A binder for this site has to cover greasy side chains while finding partners for charges of both signs, since burying a polar group without a partner usually costs energy. The target is a DUF982 domain-containing protein from Limoniibacter endophyticus, and the binder is a helical minibinder of 73 residues.

Target sequence: MAMSDKPFPQPVSVRVGTLVNRISSTWEALELLTSQWPCPKCARYRKAVAACHDTLDGWASIDKAHCAFVEAAESAGLLTETPPIKGKTPLAI

Starting binder: NNNGYNLTLEERFKRFYRKLKERFRGTKAAERFEELYKKLKSLEDDDEKFEVYEEFLRYALKELREERRRRQQ

Computed backbone of the complex, before any changes:
């Protein structure tokens, strides 16, 4: 059986350099962590790597991976907010 | 590792390695997975072990993405 992706309940917007990356799944989070992480790899980074891996390998909940990833991004100062496009304030082009 | 509350890095690695070795049996990828697993087991330093674990995950994600692409062709 293929290791299948696990969508996050809500996307996480992460700034890497000048670009904001909208991370919407555990697979995308693990790819960012292992290939593009621009900050020192502290304890929260390591926790996020392990949690995302466990979730993709079927041993942990999506919420565990999501929370661990948010904590790592927050700790590294990468967490950002995309402008809201919620129903009450639609964005024009 | 001085707690034992969570799966150790080596145990987590081994669990995933076993799945990947079987999935990619007979390919160059399977040989690379085994090489990385042996490298991790030979290390004593936790930071070095984690670096090997990162390399393993990065390689595994690449191979799994390529496998999916091949199946869609």

All structures and outcomes here are computed predictions, and none comes from an experiment.

The binder meets the target with its first and third helices. Helix 1 faces the target's acidic D54 and D57, while helix 3 runs from the target's R46 past H53 to W27 and E31. Each round modifies the current lead, the best design so far, and is judged against it.

## Round 1: L61K

Q: Up, down or flat: how does L61K affect predicted binding?

A: Down. In helix 3, the binder's L61 rests against target W27, L30 and E31. Lysine still touches W27 and E31 and adds a salt bridge to E31, but loses L30. The new ion pair probably cannot repay the loss of a branched hydrocarbon at this largely nonpolar patch. The starting design remains the lead.

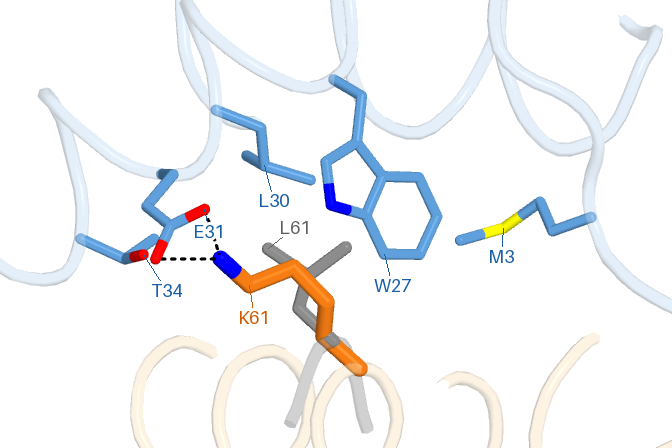
L61K beside target M3, W27, L30, E31 and T34, with the old side chain gray, the new one orange and target residues blue. Only one of the repeated predictions is pictured each time, with dashes for its possible hydrogen bonds; some don't hold up in repeat predictions, and the text doesn't count them.

## Round 2: F16W

Q: Is F16W predicted to be a help, a hindrance or neither?

A: A help. The binder's F16, in helix 1, contacts target M3 and H53. Tryptophan keeps both, extends to L56 and D57, and hydrogen-bonds to D57. Nearby, binder L20 gains contact with target M3, although binder R12 loses target H53, R15 loses its salt bridge to target D54, and K19 loses its hydrogen bond to the target's D57 backbone.

The indole seems to outweigh those losses by offering both a broader surface and an NH donor. F16W is carried forward.

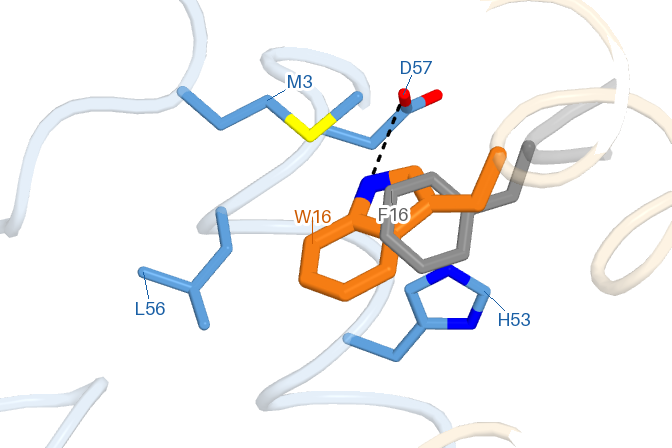
F16W with target M3, H53, L56 and D57.

## Round 3: L64I

Q: If we swap in L64I, does the modelled binder hold on any differently?

A: Not really. Late in helix 3, the binder's L64 lies against target M3 and W27. Isoleucine, which branches closer to the backbone, retains only W27. The M3 contact appears dispensable at this position, and the lead keeps its leucine.

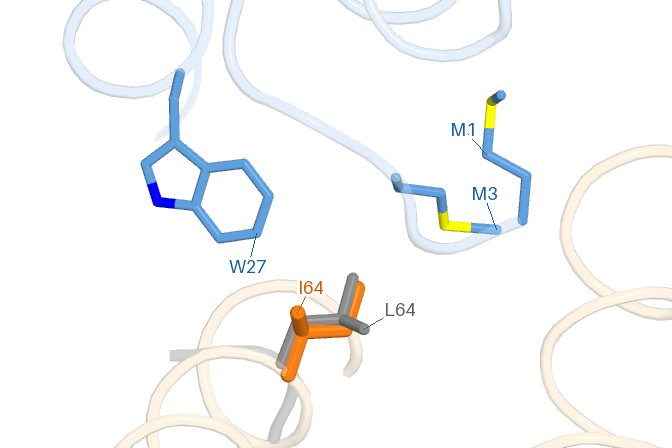
L64I with target M1, M3 and W27.

## Round 4: R15I/F50W

Q: Will R15I/F50W let the binder engage the target more strongly?

A: No, the prediction is for weaker engagement. The binder's R15, in helix 1, leans on target D57 and W59 and forms a salt bridge with D57, whereas isoleucine only grazes D57. In helix 3, tryptophan meets the same target residues as F50, namely R46 and V49.

The lost charge pair is a plausible cause, but the bulkier ring could also fit poorly, and this round cannot separate them. Neither substitution is kept.

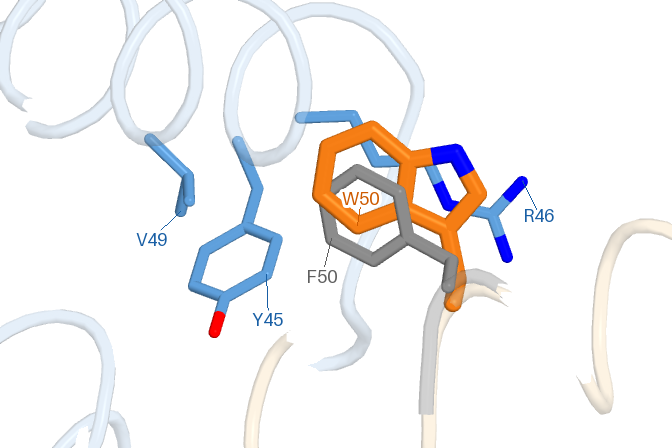
F50W with target Y45, R46 and V49.

## Round 5: R12F

Q: Does R12F send predicted binding up, send it down or leave it flat?

A: Down. In helix 1, the binder's R12 touches target A50 and D54, with a salt bridge to D54. Phenylalanine preserves the touch but has no charge to offer. Binder R15 picks up a bridge to D54, apparently without making up the difference. This suggests that a cation suits the spot beside the carboxylate better than a nonpolar ring, and R12 stays.

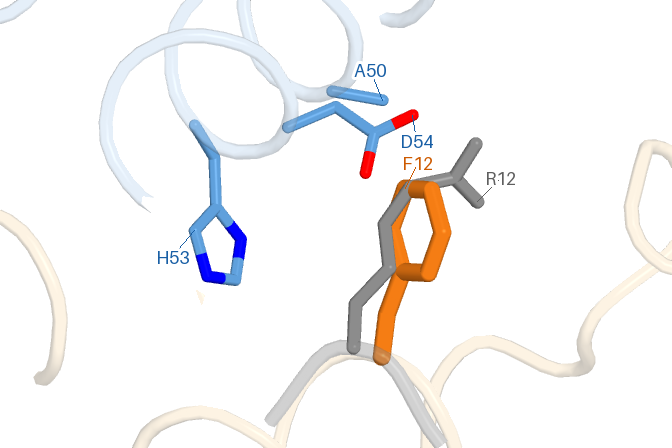
R12F with target A50, H53 and D54.

## Round 6: Y5E/L64I

Q: What is the computed verdict on Y5E/L64I: help, hindrance or neither?

A: Neither, really. Position 5 sits in the binder's opening loop, where tyrosine and glutamate alike only brush target W59. Binder I64 again keeps target W27 and gives up M3. Because L64I alone is also about neutral, Y5E seems to matter little. The lead is unchanged.

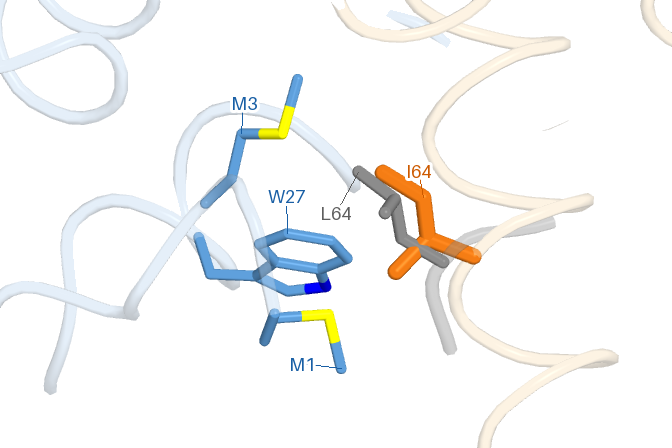
L64I, from the paired substitution, with target M1, M3 and W27.

## Round 7: F50L

Q: With F50L in place, is the binder's hold expected to change?

A: Yes, it is predicted to lose hold. The binder's F50 lies on target R46 and V49, while leucine leaves V49 and touches K41, Y45 and R46. Farther away, binder W16 loses target L56 and binder L20 loses target M3. New contacts appear too, from binder R15, K19 and L57 to target D54, M1 and L30, respectively.

A flat aromatic ring may span the arginine and valine better than leucine can, and so help seat the rest of the binder. F50 is retained.

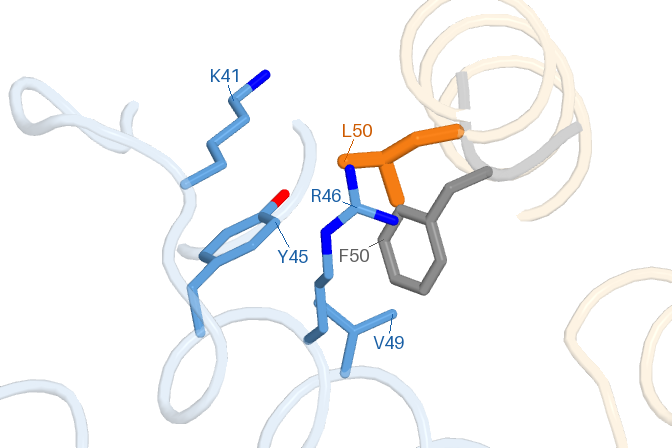
F50L with target K41, Y45, R46 and V49.

## Round 8: E54R

Q: Will E54R make the modelled binder engage more strongly?

A: No, about as strongly. The binder's E54, in helix 3, forms a salt bridge with target K41 and a hydrogen bond with Y45. Arginine turns instead to target T34 and hydrogen-bonds to its backbone, a bond that binder R58 loses. Binder D47 takes over the bridge to K41, and binder F50 gains target Y45, while binder W16 and L20 lose target L56 and M3.

This polar network seems able to trade partners, which may be why it tolerates a charge reversal. The lead keeps E54.

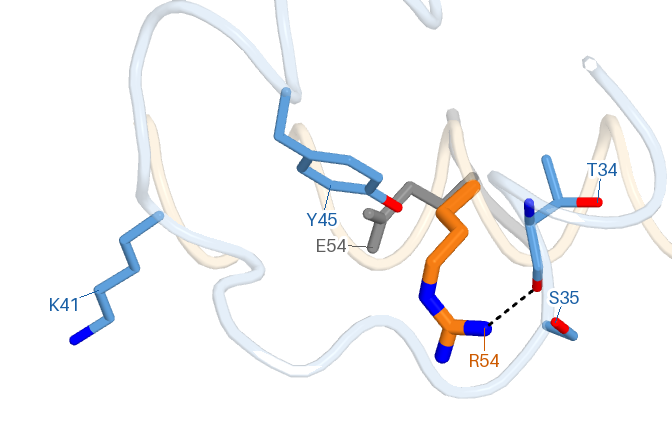
E54R with target T34, S35, K41 and Y45.

## Round 9: R23M/F50Q

Q: Up, down or flat: where does R23M/F50Q take predicted binding?

A: Down. The binder's R23, in helix 1, only skims the target's first residues, and methionine merely grazes M1. Glutamine at binder position 50 keeps target R46 but loses V49. Binder W16 also loses its hydrogen bond to target D57, while binder R12 and K19 regain target H53 and the D57 backbone.

The loss of V49 echoes F50L, though R23M may share the responsibility. Both substitutions are dropped.

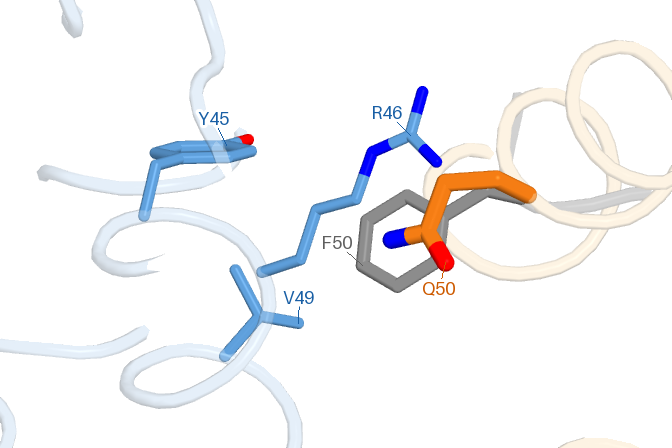
F50Q with target Y45, R46 and V49.

## Round 10: L64M

Q: In the prediction, does L64M help, hinder or do neither?

A: Neither. Methionine touches target M3 and W27, just as leucine does, and binder K19 gains contact with target M1. Together with L64I, this suggests that position 64 accepts nonpolar side chains of similar size but different shapes. The lead stays as it is.

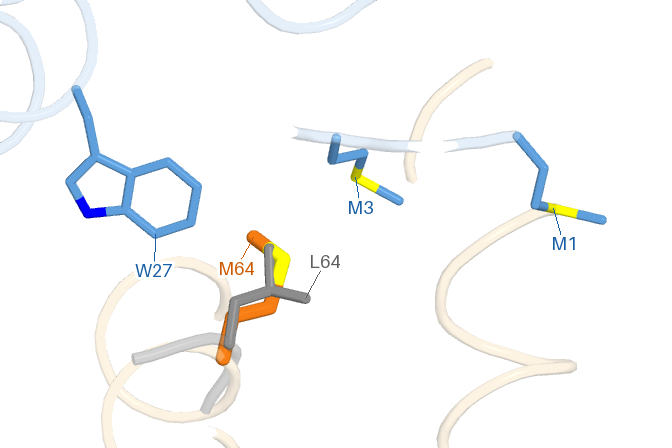
L64M with target M1, M3 and W27.

## Round 11: W16I

Q: If W16I goes in, does the binder hold the target any differently?

A: Yes, its predicted hold weakens. Isoleucine keeps target M3 and H53 but no longer reaches L56 or D57, and it cannot supply the indole's hydrogen bond. Binder L20 loses target M3, while binder K19 settles against target D57. Hydrophobicity alone seems insufficient at position 16, so W16 stays.

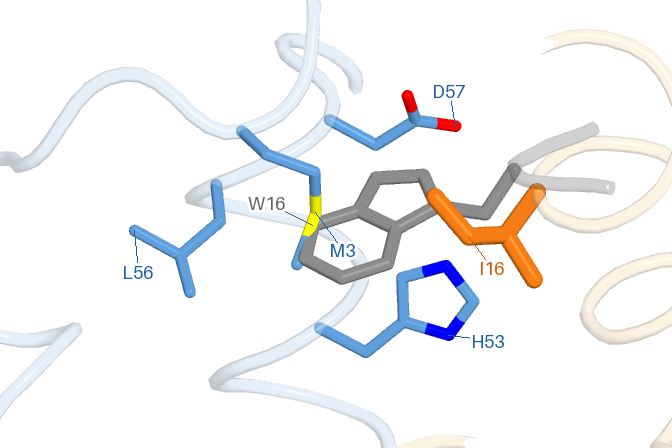
W16I with target M3, H53, L56 and D57.

## Round 12: K14M/E51D

Q: Will K14M/E51D let the binder engage more strongly?

A: Yes, more strongly, according to the prediction. Neither binder position, 14 in helix 1 or 51 in helix 3, makes lasting contact with the target before or after. Binder E54 gains contact with target T34 and stops resting against target Y45, though it still hydrogen-bonds to it.

These contacts do not explain the gain, and neither substitution can be credited alone. Both join F16W in the current lead.

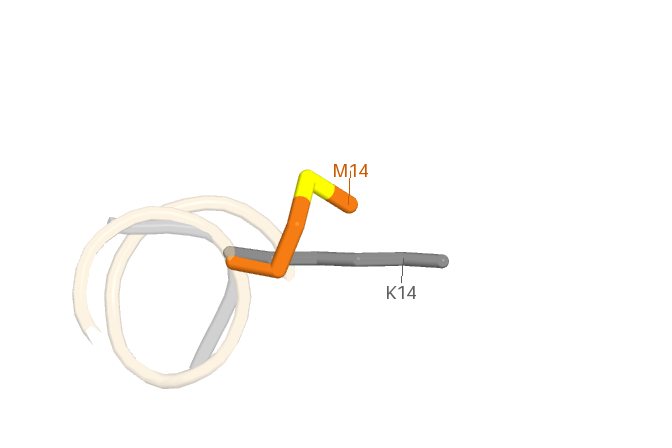
K14M, with no target residue close enough to be drawn.

## Round 13: K19R/Y53T

Q: Is predicted binding up, down or flat with K19R/Y53T?

A: Down, by a large margin. In helix 1, arginine reproduces the contact of binder K19 with target M3 and its salt bridge to target D57. In helix 3, binder Y53 lies against target H53 and hydrogen-bonds to it, whereas the short threonine has no consistent contact with the target. Binder R12 gains target H53, and binder L57 gains target L30.

Removing the ring beside the histidine is the likelier cause, although the substitutions are not tested separately. Neither is kept.

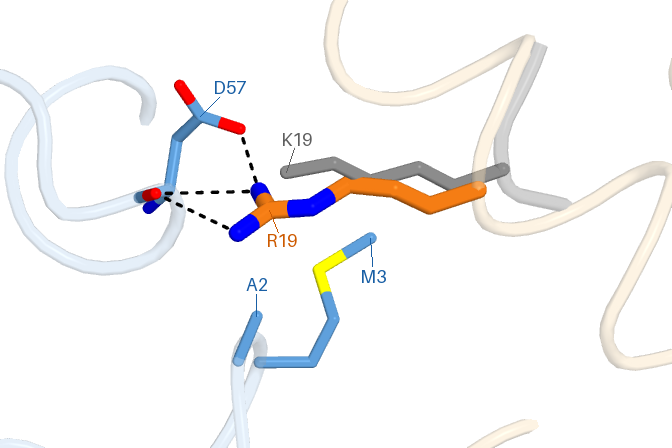
K19R with target A2, M3 and D57.

## Round 14: W16M

Q: Would W16M be expected to help binding, hinder it or neither?

A: It is predicted to hinder. In the current lead, binder W16 contacts target M3, H53, L56 and D57, with hydrogen bonds to H53 and D57. Methionine retains only nonbonded contact with M3 and H53, and binder K19 and L20 both lose target M3.

Phenylalanine, isoleucine and methionine all miss L56 and D57, which points to tryptophan's reach and hydrogen bonding as its advantage. W16 remains.

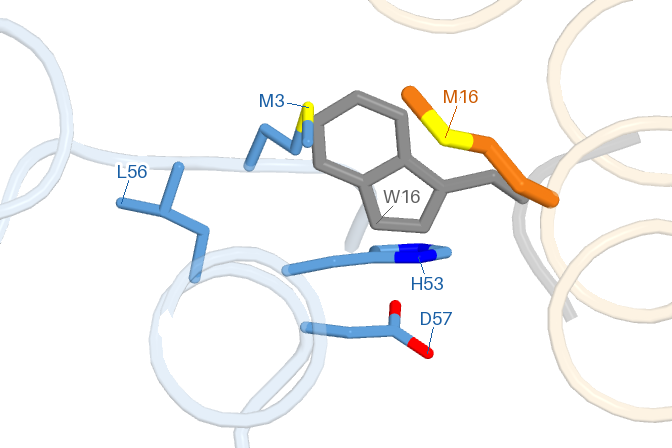
W16M with target M3, H53, L56 and D57.

## Round 15: Y53W

Q: Does swapping in Y53W alter the binder's predicted hold?

A: Not really; it is much as before. Tryptophan loses the tyrosine's hydrogen bond to target H53 but spreads across target V49, A50 and H53. Binder R12 gains contact and a backbone hydrogen bond with H53, while binder L57 loses that histidine and binder K19 and L20 lose target M3.

Gains and losses appear to cancel, suggesting that a large ring can serve here without the tyrosine hydroxyl. The lead keeps Y53.

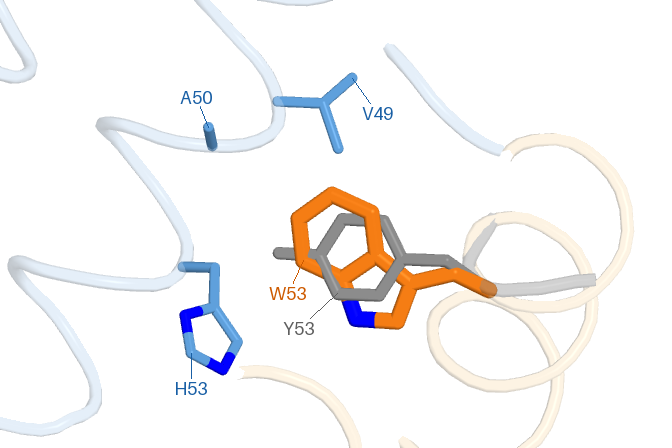
Y53W with target V49, A50 and H53.

## Round 16: K39R/R65K

Q: Will K39R/R65K give stronger computed engagement?

A: No, it is about as strong. Binder position 39, in helix 2, stays clear of the target with either side chain. At position 65, in helix 3, lysine preserves the arginine's salt bridge to target E31. Both substitutions conserve positive charge, which probably explains the similar result. Neither is adopted.

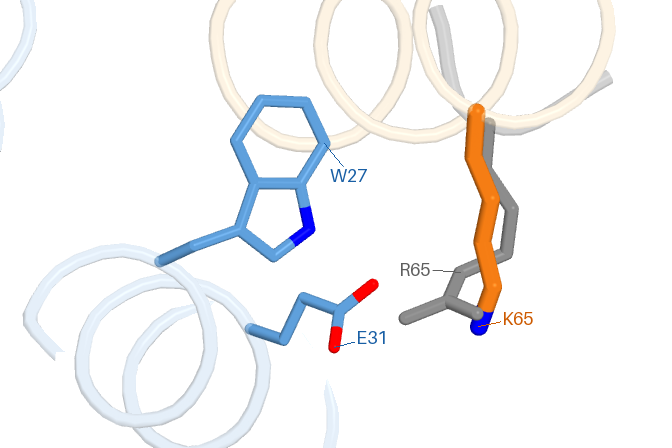
R65K with target W27 and E31.

## What the target wants

The best design carries K14M/F16W/E51D. It is predicted to bind better than the starting design, with a confidently modelled interface.

Final binder: NNNGYNLTLEERFMRWYRKLKERFRGTKAAERFEELYKKLKSLEDDDEKFDVYEEFLRYALKELREERRRRQQ

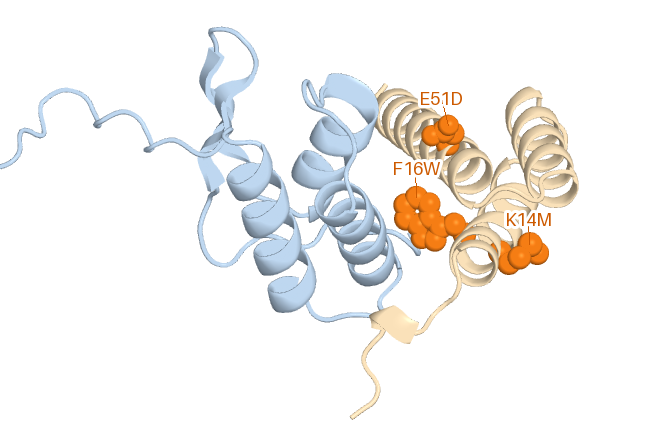
The final complex, with the target pale blue, the binder pale orange and side chains that differ from the start shown as orange spheres.

The predictions favor an aromatic centre around target H53. The clearest preference is for tryptophan at binder position 16, reaching from target M3 to L56 and D57. Tyrosine or tryptophan suits binder position 53, and phenylalanine at 50 covers target R46 and V49. Leucine at binder position 61 suits the target's W27 and L30 patch, while position 64 accepts leucine, isoleucine or methionine.

Around this centre, the favored design places cations opposite the target's acids: R12 against D54, R15 and K19 against D57, and arginine or lysine at 65 against E31. Only R12 among these is tested alone. Binder positions 5 and 54 appear more tolerant, and M14 and D51 are favored as a pair for reasons the contacts leave open.

The predictions argue against shrinking the binder's rings at 16 or 50, putting lysine at 61, or replacing the charge at 12 with a nonpolar ring. On evidence from paired substitutions only, they also discourage a short side chain at 53 and an uncharged one at 15.